Student: A bulky tryptophan stands out in this site on a bacterial DUF985 domain-containing protein, our target. The binder is a 63-residue minibinder.

Target sequence: MLTARHWIDALGLEAHVEGGYFRRTFQADHRPTTRTPDGDRYTLTSIHYLLTHWTAIGHWHLNRSDVLHFHQHGEPVTYHLLHPDGRHSAVVLGQDPRQGHALTLAVPGGVWKAAHLTAGDHALIGEAVAPGFDWADLTLGRYEELTARFPGHSELVRRYCRPAGHPPHEFTGRPGPAPRPPEPMLMSNP

Starting binder: SDADFFAEALADYKVLKARKDAGEGSEESDGQIRALEREMDRTAAELPDDPEVQALYREMKAV

The predicted pose of the binder on its target:
């Protein structure tokens, strides 16, 4: 049985500040960059993204770029979106269309997003970002800010904000006995 | 709370900075450091009268 720790080790995943684990898989080095208000970006980047039972939430965050998500393996993930017009929508990304799972989700830039692995060991997701991902384009969700922006959704905001009220997990960035972030496979192989 | 957000961001920041100072940084961890700094700077600027946030911000600056 493939486990979350197998994927972390095999793919050399690192802990993400929003929750879960990631590793960049592609960047468009072969093309001219594209201009954005906060600087130049690759035209396209992609990552592996993994949620696990001990870091089960990709907390509220916003990207300026568009992000495509592709469910690749494991359990279903519920995505919650808060749109600029104030609406909430939800999509379950997964492998079983009989249960209403979508295999792919597109999230436009400027839409707030949270992801929740509601049960099971893990979910592995591919993400493609255009214009390419840069940390300058990421905003983390803060409870008071988001409830002011989305006053009709305060309970949903609270559930998936950093800190989300979950106990500390074994991932990079927690004080105390080292969270067991996987050693990145790519960084540990010469 | 805003102070809880800041404290969590600061805890992650300390871990990533310690790794970088030990020569174990990467482009990904450097980017996360910058993102955490930006979020903490923004939060402190938005809440000049919150004594908990301002105390945490002074702690962040000492890292």
């Amino acid at each position: 049985m493939l486990t979350a720790r197998h994927w972390i080790d095999a793919l050399g995943l690192e802990a993400h500040v929003e929750g879960g684990y990631f590793r960049r898989t592609f960047q468009a080095d072969h093309r001219p960059t594209t201009r954005t208000p906060d600087g130049d970006r690759y035209t396209l980047t992609s990552i592996h993204y993994l949620l696990t039972h001990w870091t089960a939430i990709g907390h509220w965050h916003l990207n300026r770029s568009d992000v495509l998500h592709f469910h690749q393996h494991g359990e279903p993930v519920t995505y919650h979106l808060l749109h600029p017009d104030g609406r909430h929508s939800a999509v379950v990304l997964g492998q079983d269309p009989r249960q209403g799972h979508a295999l792919t989700l597109a999230v436009p830039g400027g839409v707030w997003k949270a992801a929740h692995l509601t049960a099971g060991d893990h979910a592995l997701i591919g993400e493609a970002v255009a214009p390419g991902f840069d940390w300058a384009d990421l905003t983390l969700g803060r409870y008071e800010e988001l409830t002011a922006r989305f006053p009709g959704h305060s309970e949903l905001v609270r559930r998936y904000c950093r800190p989300a009220g979950h106990p500390p997990h074994e991932f990079t960035g927690r004080p105390g006995p080292a969270p067991r972030p996987p050693e990145p496979m790519l960084m540990s192989n010469p | 709370s805003d102070a809880d957000f800041f404290a969590e961001a600061l805890a992650d920041y300390k871990v990533l900075k310690a790794r970088k100072d030990a020569g174990e940084g990467s482009e990904e961890s450097d980017g996360q450091i910058r993102a955490l700094e930006r979020e903490m700077d923004r939060t402190a600027a938005e809440l000049p009268d919150d004594p908990e946030v301002q105390a945490l911000y002074r702690e962040m600056k000492a890292v």

Tutor: Every structure and binding outcome here is computed rather than measured. Each design is compared with the parent sequence, meaning the best so far. Residues are the binder's unless I assign them to the target.

Student: Is R38N expected to increase affinity?

Tutor: No real change is expected, so the parent sequence stays. Arg38, on helix 2, hydrogen-bonds to the backbone of target Trp135 and rests against target Ala136. The shorter asparagine makes no lasting contact, suggesting those interactions are dispensable here.

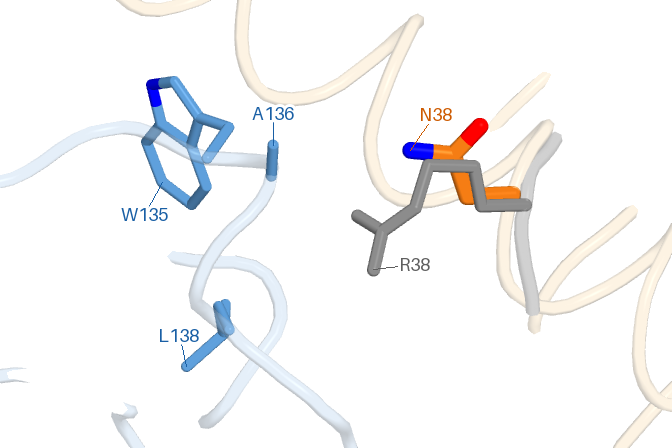
R38N near target Trp135 and Ala136, with the old side chain gray, the new one orange and target residues blue. Each close-up shows one of several predicted models, with close polar atoms joined by dashes; the discussion ignores those that don't recur across predictions.

Student: Which way does binding move with E8S plus S26T?

Tutor: Upward, in the prediction, and both swaps carry forward. On helix 1, Glu8's salt bridge with target Arg162 gives way to hydrogen bonds from Ser8, including one involving backbone. Loop residue 26 only grazes target Glu14 either way. Serine may fit more closely, but neither swap is tested alone.

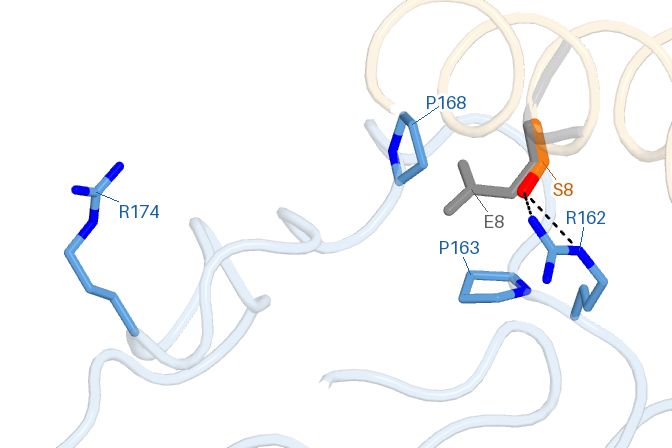
E8S beside target Arg162 and Pro163.

Student: Would G31F be a gain or a loss?

Tutor: A predicted loss. Gly31, on helix 2, just brushes target Trp135, while phenylalanine lies against target Arg24 and Phe133. Glu28 loses its salt bridge to that arginine and its hydrogen bond to the tryptophan, so the ring may crowd out better interactions.

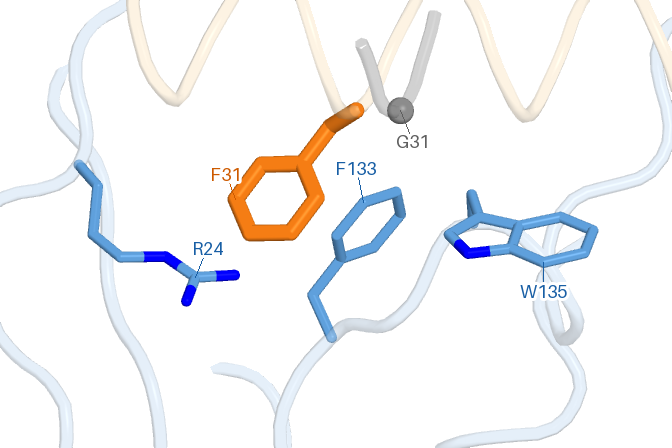
G31F with target Arg24, Phe133 and Trp135.

Student: What consequence do R19Y and G31M have together?

Tutor: Predicted binding becomes much weaker, and the binder docks differently. Arg19, on helix 1, skims target Phe171 and Thr172, whereas tyrosine meets target Pro163 and Ala164. Met31 finds no stable partner. Neither swap can be blamed alone.

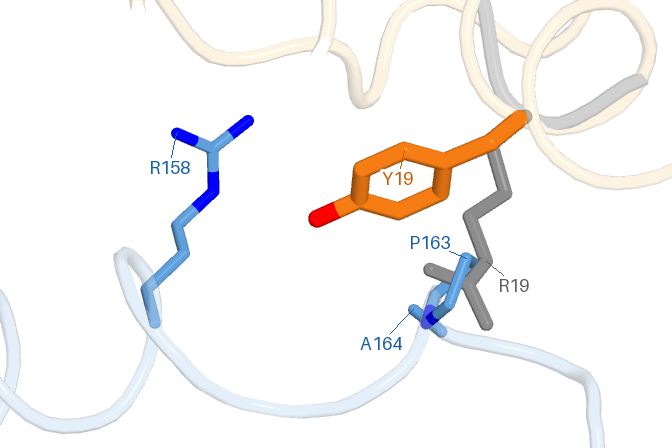
R19Y near target Pro163 and Ala164, with the old binder laid onto the new pose.

Student: Should D12G with E28K raise affinity?

Tutor: No, a large decrease is expected. In the parent sequence, Asp12 on helix 1 pairs with target Arg162, and Glu28 on helix 2 with target Arg24. Removing both acids plausibly explains it, but the new complex is too uncertain for its contacts to be read.

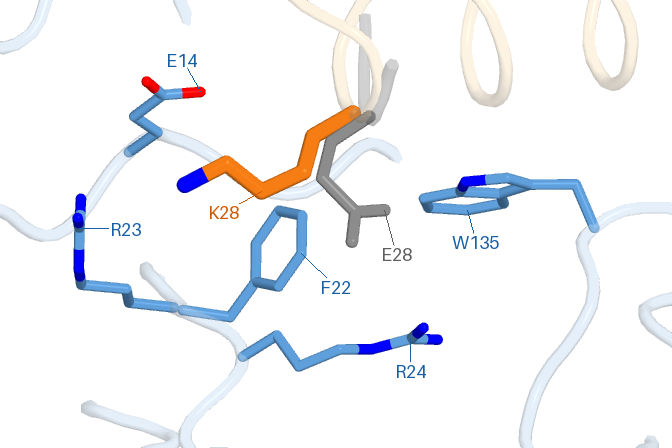
E28K with target Phe22, Arg24 and Trp135.

Student: In which direction does R19L take binding?

Tutor: Sharply downward, as modelled. Leucine settles against target Pro163 in a changed pose. Arginine's light contacts hardly explain so large a drop, but a hydrophobic residue here may encourage a poorer docking arrangement.

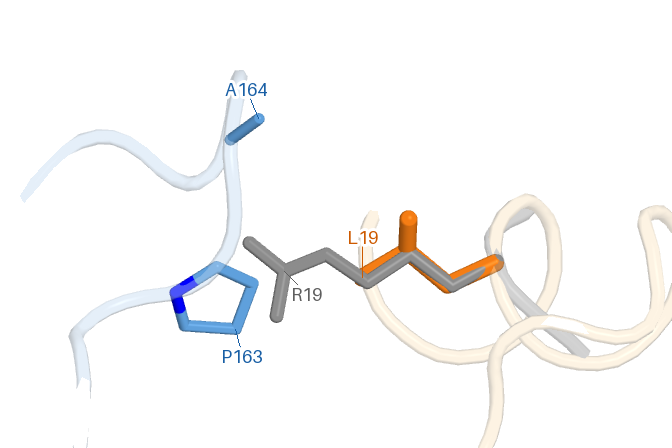
R19L near target Pro163 and Ala164, with the old binder laid onto the new pose.

Student: Is F5V a gain or a loss?

Tutor: A large predicted loss. Phe5, on helix 1, nestles among target Leu140, Arg142 and Arg162, while valine merely grazes target Ala164. Glu39 also loses its hydrogen bond to the backbone of target Leu140. Valine is probably too small to fill the space.

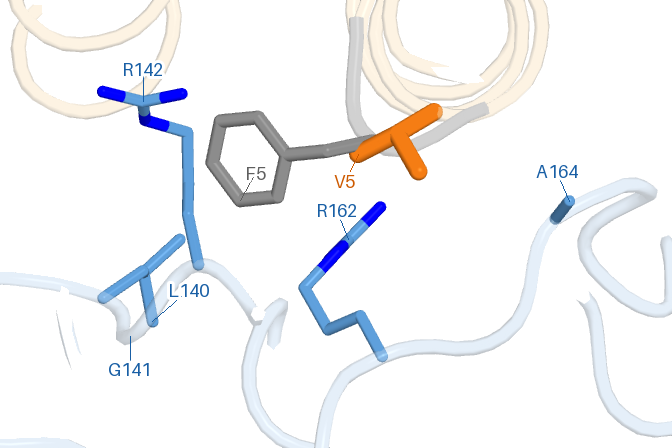
F5V with target Leu140, Arg142 and Arg162.

Student: What does L16Y do to binding?

Tutor: Predicted binding weakens. Leu16, on helix 1, leans on target Phe171. Tyrosine instead reaches target Val17 and hydrogen-bonds to the backbone of target Ala15, while Asp12 also loses touch with that phenylalanine. The new contacts apparently don't compensate.

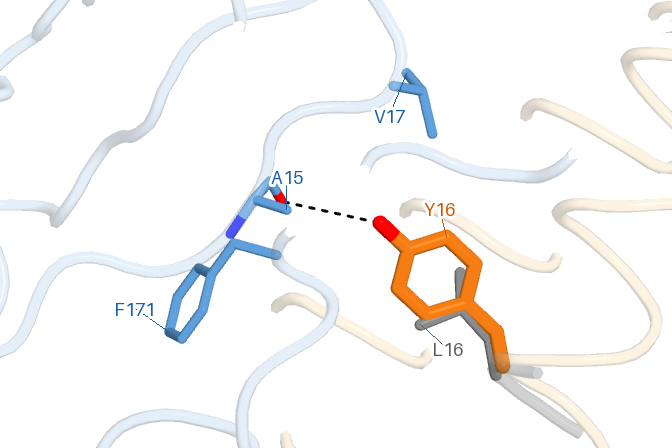
L16Y with target Ala15, Val17 and Phe171.

Student: Is E24L expected to increase affinity?

Tutor: Yes, an increase is expected, and it joins the parent sequence. Glu24, in a loop, has no lasting contact, and leucine scarcely reaches target Pro175. Elsewhere, Asp4 and Ser8 meet target Pro163, and Asp12 hydrogen-bonds to target His166, so the benefit may be indirect.

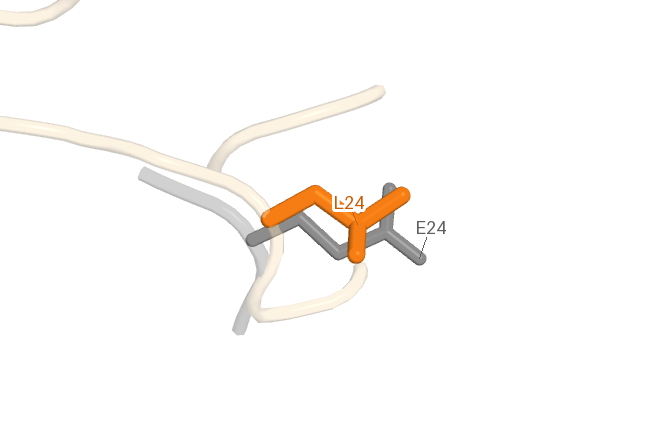
E24L, with no target residue close enough to draw.

Student: Which way does L16T shift binding?

Tutor: Far downward, in the prediction. Threonine gives up leucine's contact with target Phe171 and finds no replacement. Together with the tyrosine design, this suggests that the position needs a nonpolar side chain shaped to meet that ring.

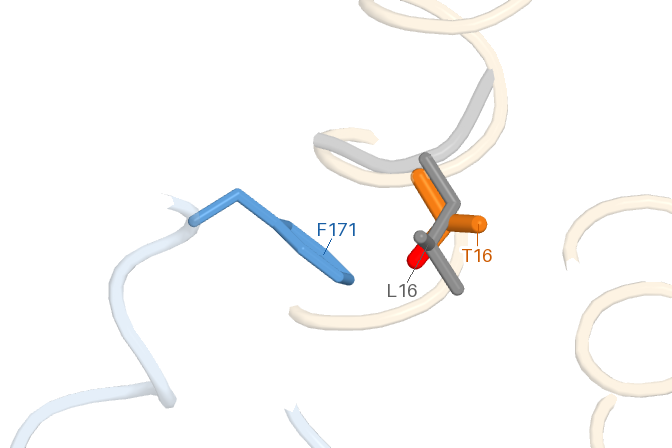
L16T beside target Phe171.

Student: Would L47N be a gain or a loss?

Tutor: Neither is predicted, so Leu47 stays. Both residues at this loop position only brush target Arg142, and the contacts gained and lost elsewhere may offset each other.

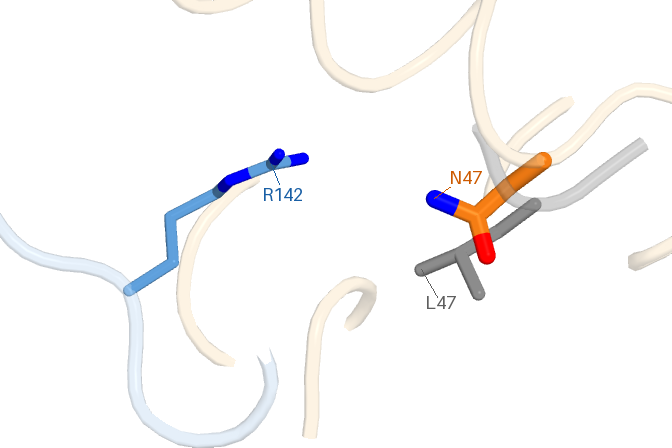
L47N near target Arg142.

Student: What follows from R42N with T43Q?

Tutor: Weaker binding is predicted. Both sit on helix 2. Asn42 loses arginine's salt bridge with target Glu145, while Gln43 touches target Arg142 as threonine does. The bridge may outweigh the repulsion between Arg42 and target Arg142, though the swaps aren't separated.

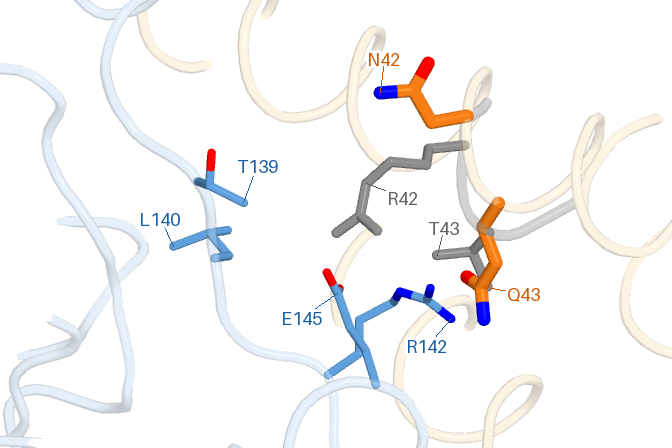
R42N and T43Q with target Arg142 and Glu145.

Student: Should F5Y increase affinity?

Tutor: No, little change is expected, and Phe5 stays. Tyrosine loses the contact with target Leu140 but still lies against target Arg142 and Arg162. Either aromatic ring seems to suit these arginines.

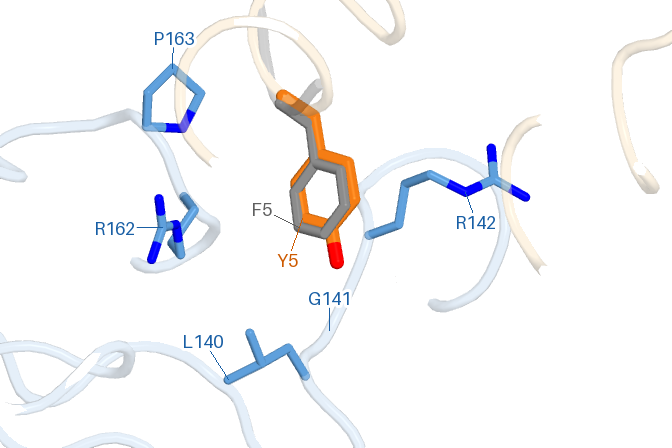
F5Y with target Leu140, Arg142 and Arg162.

Student: Where does binding go with D2R plus R19Y?

Tutor: Steeply downward, by prediction, with no reliable pose. Asp2, on helix 1, forms a salt bridge with target Arg142, which an arginine could repel. In this parent sequence, Arg19 rests on target Phe171 and hydrogen-bonds to its backbone. Either swap could be responsible.

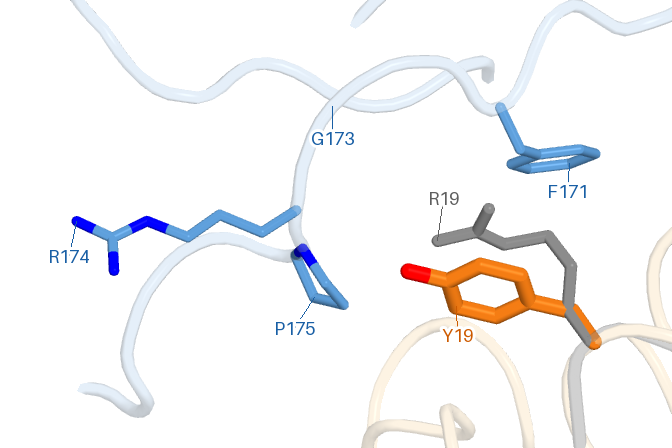
R19Y near target Phe171, with the variant laid onto the earlier design's pose.

Student: Does D12L bring a gain or a loss?

Tutor: A predicted loss. Leucine touches target Val17, Arg162, Pro168 and Phe171, but cannot make aspartate's salt bridge to that arginine or its hydrogen bond to target His166. Polar pairing seems worth more here than added packing.

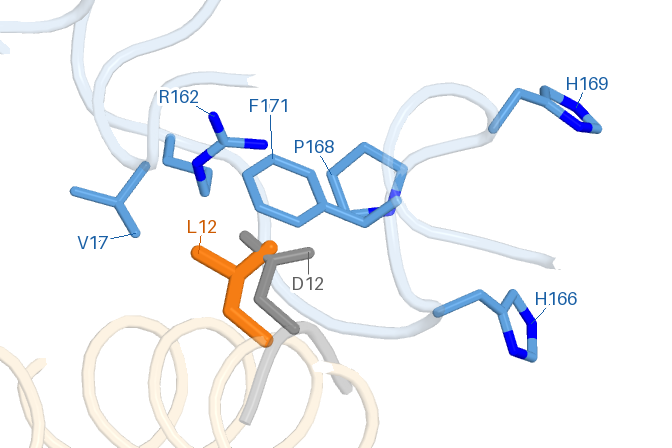
D12L with target Arg162, His166 and Phe171.

Student: How does F5E affect binding?

Tutor: Modelled binding becomes far weaker. Glutamate contacts target Arg142 and hydrogen-bonds to the backbone of target Tyr143, but leaves target Leu140 and Arg162. Ser8 also loses its hydrogen bonds to the latter. Even between arginines, an acid apparently cannot replace the ring.

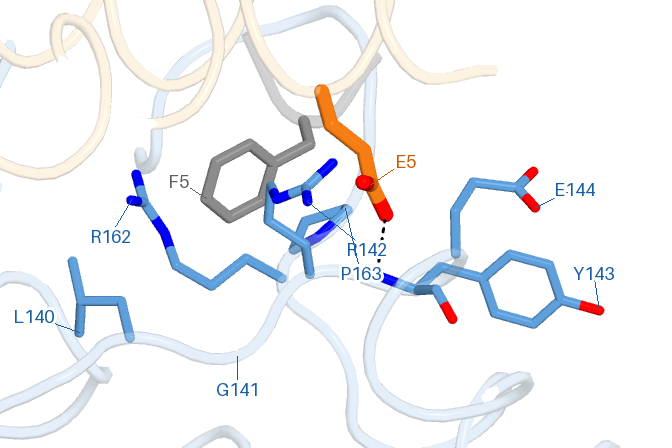
F5E with target Arg142, Tyr143 and Arg162.

Student: Is E28R expected to raise affinity?

Tutor: No, a decrease is expected. Arginine keeps the contact with target Phe22 and pairs with target Glu14, but forfeits glutamate's bonds to target Arg24 and Trp135. It also approaches target Arg23, so this patch probably prefers a negative charge.

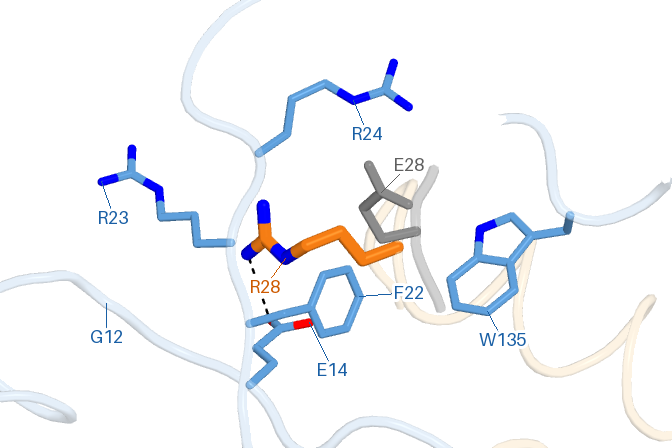
E28R with target Glu14, Arg23, Arg24 and Trp135.

Student: Which direction does binding take with A35L?

Tutor: Upward, as predicted, and the swap is kept. Ala35, on helix 2, hardly reaches target Trp135, whereas leucine fits against target Trp135, Leu138 and Leu140. It likely fills a hydrophobic space that alanine leaves open.

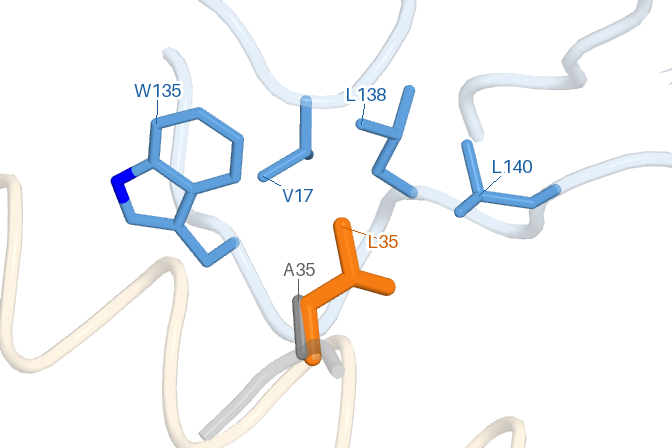
A35L with target Trp135, Leu138 and Leu140.

Student: Which design is best overall?

Tutor: The one carrying E8S, E24L, S26T and A35L. It is predicted to bind far better than the start, with a confidently modelled interface.

Final binder: SDADFFASALADYKVLKARKDAGLGTEESDGQIRLLEREMDRTAAELPDDPEVQALYREMKAV

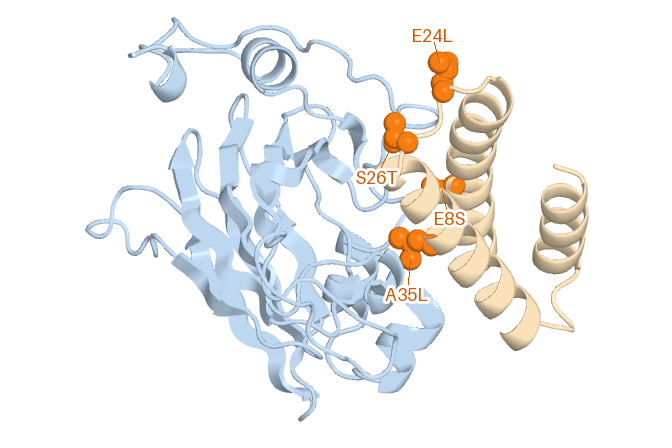
The final complex, with the target pale blue, the binder pale orange and side chains that differ from the start as orange spheres.

Student: So what does this target want from a binder?

Tutor: The predictions favor well-fitted hydrophobic contacts: an aromatic ring at position 5 against target Arg142 and Arg162, leucine at 16 against target Phe171, and leucine at 35 against target Trp135, Leu138 and Leu140. Around these, they favor acids at 12 and 28, facing target Arg162 and Arg24 respectively.

They also favor Arg19 and Leu24, for less obvious reasons. Asp2, Ser8 and Arg42 look useful, though that evidence comes from paired swaps, and positions 38 and 47 tolerate asparagine.

They disfavor a small or acidic residue at 5, threonine or tyrosine at 16, hydrophobic replacements at 12 or 19, a positive charge at 28 and bulk at 31. Added bulk seems to help where it fills open nonpolar space and leaves the neighboring salt bridges intact.